# Review of a minibinder against chorismate mutase

The binder covers a mostly helical surface of chorismate mutase from a Gemmatimonadota bacterium, where a tryptophan and a few smaller nonpolar side chains lie among acidic residues and arginines. Every structure and outcome here reflects a computational prediction of the interface, and none is a laboratory measurement.

Target sequence: MVGRMSADPLPDSTAGAQERLEELRERIIAVDDEIIQLIGERQDLVLEIGRIKESLGLPILDPTREARVVRRVAERSRALGVDEELTRDVIWRIISSARQTQSQRSSSEPPPKPTEPSPEP

Starting binder, 82 residues: SRLARRIRRKLRELIRENRESPEALIAFVEYMKPTKEENVTVEEFARMMRRALREVARELGLSPEELRRWLERLERELRKLQ

In the starting model, the binder's second helix supplies most of the contact, running from target Pro63 past Trp92 to Arg71 and Arg88. Its first helix sets Leu14 against target Trp92 and pairs arginines with the target's acidic Glu85 and Asp89. Each mutant is made from the working design, the best so far, and its mutations are carried forward only if it improves on that design.

1. As a result of E23S/Y31I, predicted affinity falls sharply. Both positions are on the second helix, where Glu23 rests against target Pro63, and Tyr31 lies against target Arg88, Asp89 and Trp92 while hydrogen bonding to Asp89. The mutant cannot be placed reliably on the target, so its contacts are unknown. Isoleucine lacks tyrosine's ring and hydroxyl, a plausible cause, though the serine may share the blame.

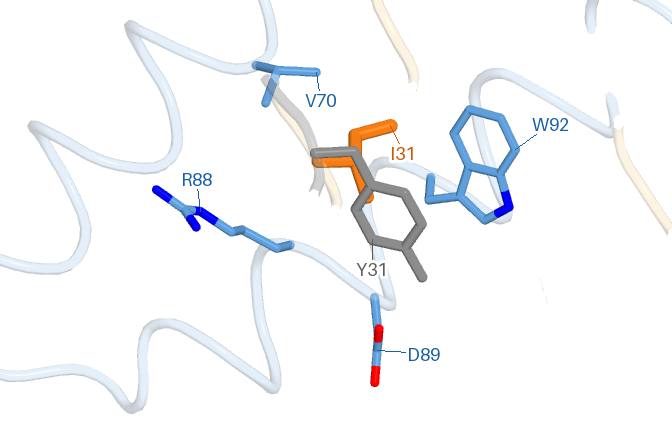
Y31I with target Val70, Arg88, Asp89 and Trp92, showing the old side chain in gray, the new one in orange and target residues in blue. Throughout, dashed lines are the polar contacts of just the one model drawn; only those that persist from model to model count as bonds in the text.

2. Modelled binding improves after A24S/E38Q, and this mutant becomes the working design. Position 24, on the second helix, has no lasting contact with the target as alanine or serine. Loop residue 38 goes from no stable contact to grazing target Glu85, and binder Tyr31 gains a backbone hydrogen bond to target Arg88. Removing a negative charge near an acidic patch may help, but the two mutations cannot be credited separately.

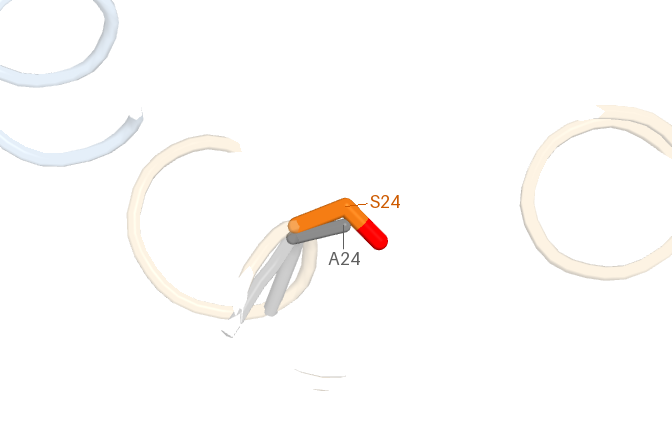
A24S, with no target residue near enough to be drawn.

3. Relative to the working design, N18T/A27G is predicted to be a poorer binder. Ala27 on the second helix fits against target Glu66, Ala67 and Trp92, whereas glycine only skims Pro63, Ala67 and Trp92. Loop residue 18 brushes target Arg99 in either form, and binder Glu17 gains a salt bridge to that arginine. Glycine removes a methyl group and tends to loosen helices, so it is the likelier culprit.

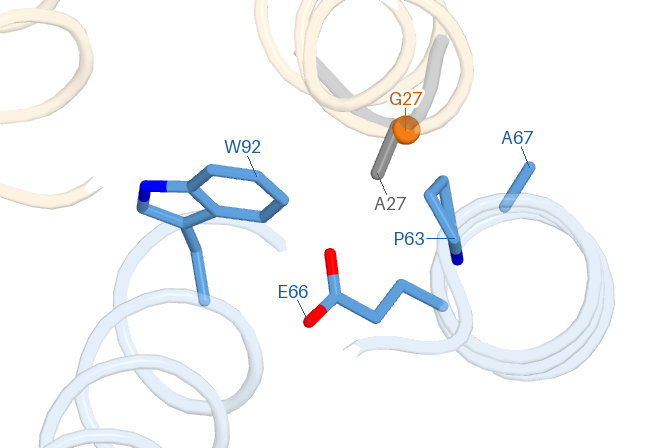
A27G with target Pro63, Glu66, Ala67 and Trp92.

4. With N18L alone, computed affinity decreases. The loop asparagine makes marginal contact with target Arg99, and the leucine finds no consistent partner, perhaps leaving a nonpolar side chain exposed for no return. The salt bridge from binder Glu17 to target Arg99 appears again, so forming it does not guarantee a better design.

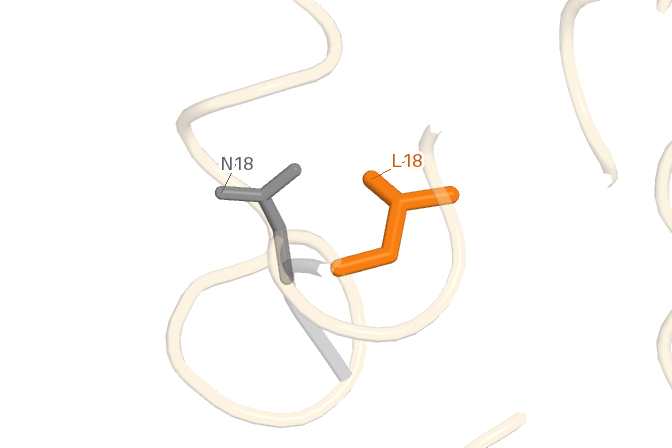
N18L, with the old binder laid onto the new pose and no target residue near enough to be drawn.

5. Predicted binding remains comparable after T35R, and the working design keeps its threonine. Either side chain at this loop position leans on target Glu84, and arginine adds a salt bridge to target Glu85. An exposed ion pair may earn little once the costs of shedding water and ordering a long side chain are paid.

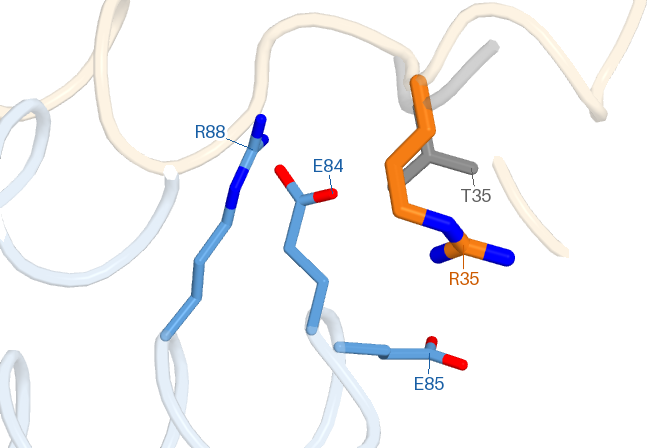
T35R with target Glu84, Glu85 and Arg88.

6. Compared with the working design, Y31I/M48E is expected to bind far more weakly. Ile31 reaches target Val70 and Trp92 but gives up tyrosine's packing and hydrogen bonds with Arg88 and Asp89. Nearby, binder Ala27 loses target Trp92 and binder Glu30 loses target Ala67, suggesting that the second helix sits less snugly. Residue 48 on the third helix has no regular target contact, although a charge there could disturb the fold. Both mutants containing Y31I fare very badly, which implicates it without isolating it.

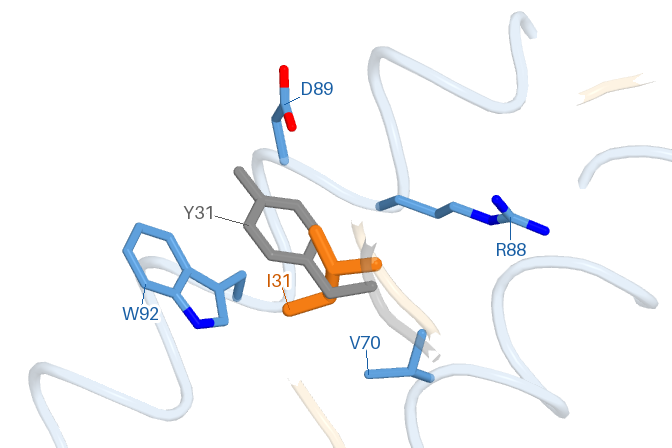
Y31I with target Val70, Arg88, Asp89 and Trp92.

7. As a result of E23Q/E30R, modelled affinity drops steeply. Glu30 on the second helix lies along target Ala67, Val70 and Arg71 and forms a salt bridge with Arg71. Arginine keeps the Val70 contact and a backbone hydrogen bond to target Arg88, but puts a positive charge beside Arg71. Turning attraction into repulsion probably explains much of the loss. Residue 23 also lets go of target Leu61 while staying on Pro63.

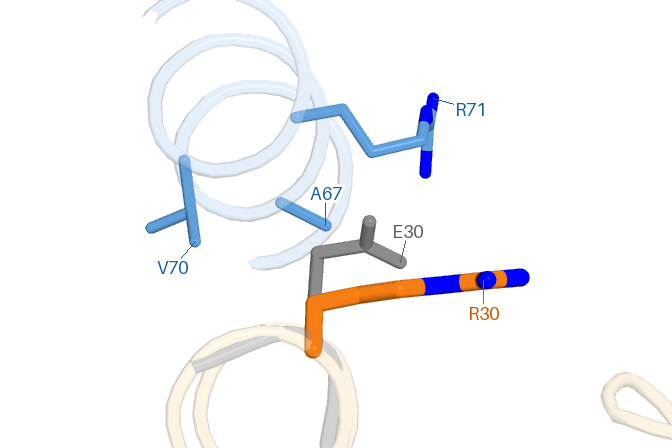
E30R with target Ala67, Val70 and Arg71.

8. Computed binding deteriorates after E30N/M32L. Asn30 still meets target Val70 and Arg71 and keeps the backbone hydrogen bond to Arg88, but the salt bridge and the Ala67 contact are gone. Residue 32, at the end of the same helix, only grazes target Arg88 before and after. A neutral residue at 30 costing less than a positive one fits a preference for negative charge, though each comes with a second mutation.

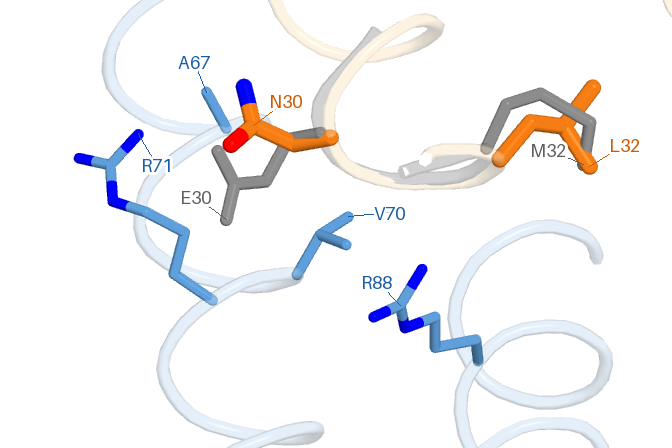
E30N/M32L with target Ala67, Val70, Arg71 and Arg88.

9. Against the working design, E17L/F28K makes a much poorer predicted binder. Phe28 on the second helix presses against target Trp92, while Glu17 on the first has only a glancing contact with target Gln100. No dependable arrangement of the complex emerges for the mutant. Putting a charge into the nonpolar cluster around Trp92 seems the more damaging change, but E17L may contribute.

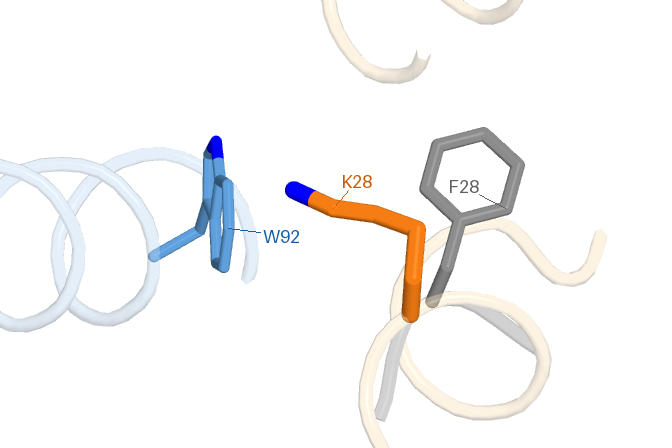
F28K with target Trp92.

10. As a result of R6K, predicted affinity increases, and the lysine is carried forward. On the first helix, it keeps arginine's salt bridges to target Glu85 and Asp89 while giving up the packing against Glu85. Elsewhere, binder Ser24 gains a hydrogen bond to target Arg99. The smaller cation may let the binder settle differently while still satisfying the acidic patch.

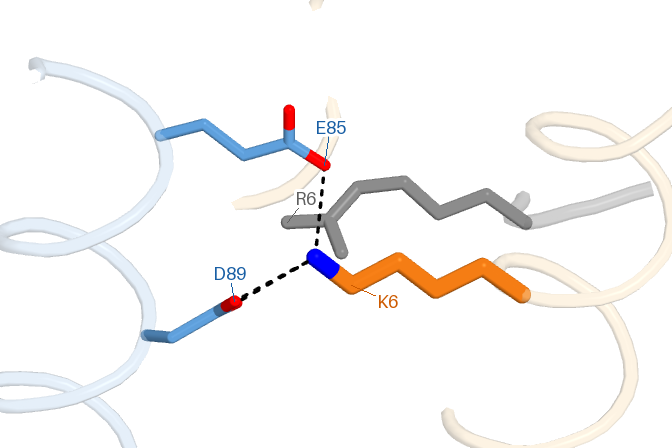
R6K with target Glu85 and Asp89.

11. Modelled binding weakens after K6R/S21N. Arg6 resumes its packing against target Glu85 with the salt bridges intact, and the bond from binder Ser24 to target Arg99 disappears. Loop residue 21 just brushes target Leu61 as serine or asparagine. This mirrors the previous mutant and supports lysine at position 6, although an effect of S21N cannot be excluded.

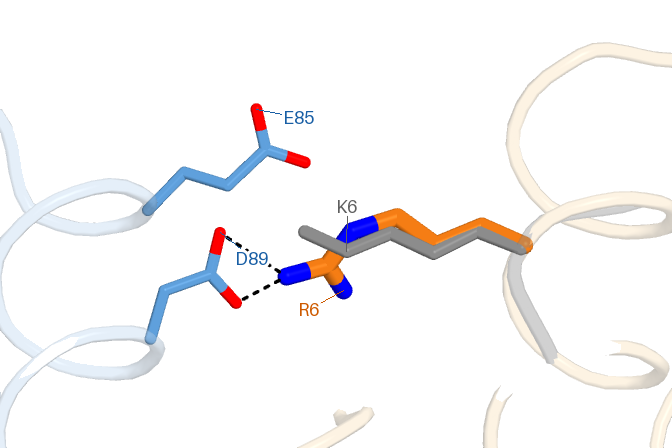
K6R with target Glu85 and Asp89, the old binder laid onto the new pose.

12. Relative to the working design, N18L/E72R is predicted to bind better, and both mutations are kept. Leu18 now rests against target Arg99, which asparagine hardly reaches. That arginine also gains a salt bridge from binder Glu17 and loses its hydrogen bond with binder Ser24. Residue 72 on the fourth helix has no persistent target contact in either form. Since N18L alone is unfavorable in mutant 4, its value may depend on Lys6 or Arg72, or Arg72 may help indirectly. The contacts do not settle which.

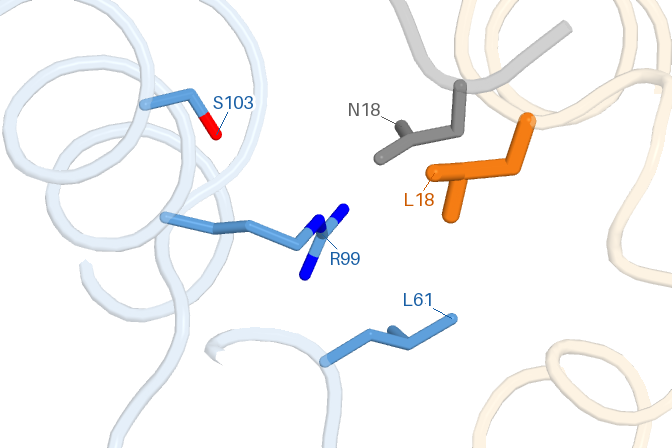
N18L with target Leu61, Arg99 and Ser103.

13. With K33R, computed affinity decreases greatly. This loop residue keeps its backbone hydrogen bond to target Arg88, but arginine brings its charge close to target Arg71. On the first helix, Leu14 parts from target Trp92, and Glu17 trades its hydrogen bond and packing with target Gln100 for packing against Arg99. Local repulsion may be shifting the whole binder, even though the mutation preserves charge.

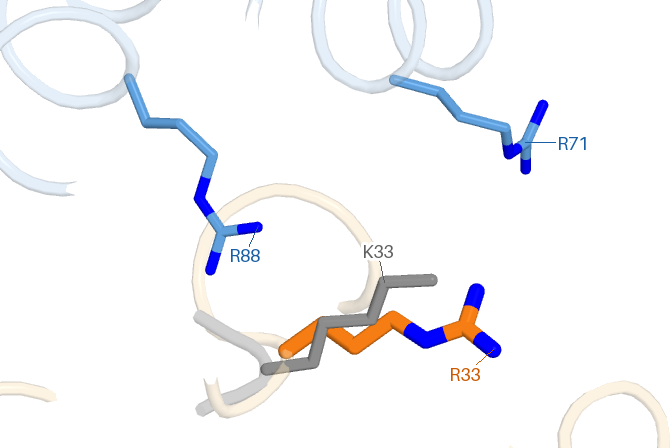
K33R with target Arg71 and Arg88.

14. Predicted binding declines after L18Y/K33N. Tyr18 stays against target Arg99 and adds a hydrogen bond to it, but binder Glu17 loses its salt bridge to the same residue. Asn33 preserves the backbone hydrogen bond to target Arg88. Tyrosine may compete with Glu17 for the arginine, or losing Lys33 may carry a cost that the contacts do not show.

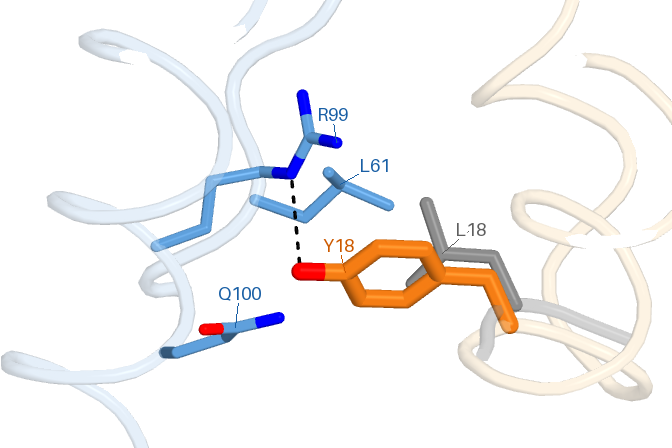
L18Y with target Leu61, Arg99 and Gln100.

15. Next to the working design, R2Y/K6Y is modelled as a far poorer binder. On the first helix, Arg2 by now only skims target Glu85, whereas Lys6 pairs with both Glu85 and Asp89. The mutant's position on the target is too uncertain to read contacts from. Both positive charges are removed, and that of Lys6 presumably matters more.

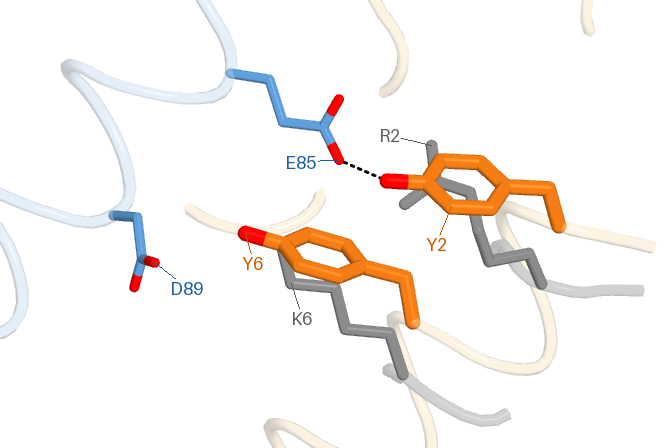
R2Y/K6Y with target Glu85 and Asp89.

16. As a result of K6F alone, expected affinity falls sharply. Phenylalanine cannot replace the lysine's salt bridges to target Glu85 and Asp89, and again no trustworthy binding mode is found. Changing position 6 is enough to cause this with binder Arg2 still present, which suggests that the acidic patch needs a cation at this particular spot.

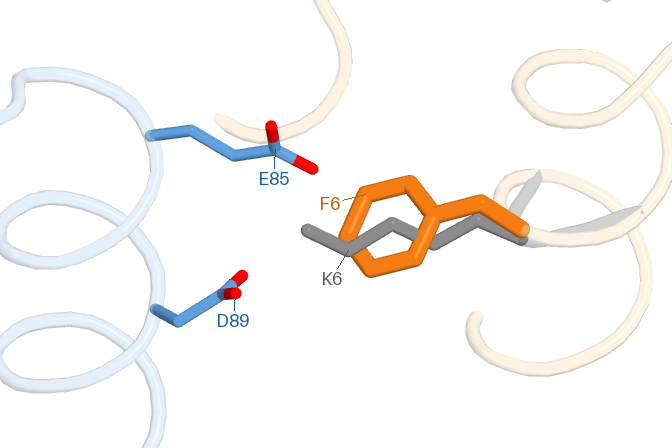
K6F with target Glu85 and Asp89, the mutant laid onto the earlier design's pose.

17. Relative to the working design, R2Q/L14Y is a weaker predicted binder. Residue 2 loses its faint contact with target Glu85, and Tyr14 meets target Trp92 as leucine does. Binder Glu17 leaves target Gln100 to lie against Arg99, binder Glu20 reaches target Leu61, and binder Ala27 takes over from Glu23 at target Pro63. The bulkier ring may push the helices into a less favorable fit, though its effect is not separated from that of R2Q.

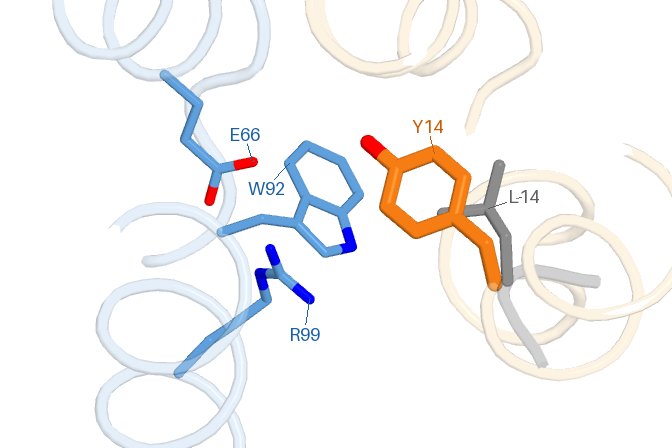
L14Y with target Glu66, Trp92 and Arg99.

The best design overall is mutant 12, which differs from the start by R6K/N18L/A24S/E38Q/E72R. It is predicted to bind far better than the starting binder, and its interface is modelled with confidence.

Final binder: SRLARKIRRKLRELIRELRESPESLIAFVEYMKPTKEQNVTVEEFARMMRRALREVARELGLSPEELRRWLRRLERELRKLQ

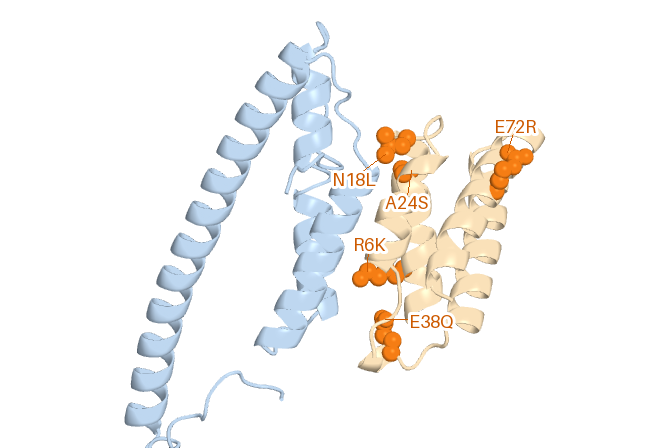
The whole final complex, with the target in pale blue, the binder in pale orange and side chains that differ from the start as orange spheres.

The predictions favor a close nonpolar fit around target Trp92, supplied by binder Leu14, Ala27, Phe28 and Tyr31, with the tyrosine also hydrogen bonding to target Arg88 and Asp89. Mutants carrying a larger ring at 14, glycine at 27, a charge at 28 or isoleucine at 31 all fare worse, though each has a companion mutation. Around this center, binder Glu23 and Ile26 cover target Pro63, and binder Thr35 meets target Glu84. Binder Glu17 engages target Arg99 and Gln100, with Leu18 also on Arg99, although that leucine is part of a gain only alongside Lys6 and Arg72.

They also favor precisely placed charges. Binder position 6 is best served by a cation facing target Glu85 and Asp89, with lysine preferred to arginine, and position 30 appears to need an acid facing target Arg71. Position 33 hydrogen bonds to target Arg88 through the backbone and does best, among the residues tried, as lysine. The changes most clearly to avoid are an aromatic residue at 6 and an arginine at 30 or 33, where its charge approaches target Arg71.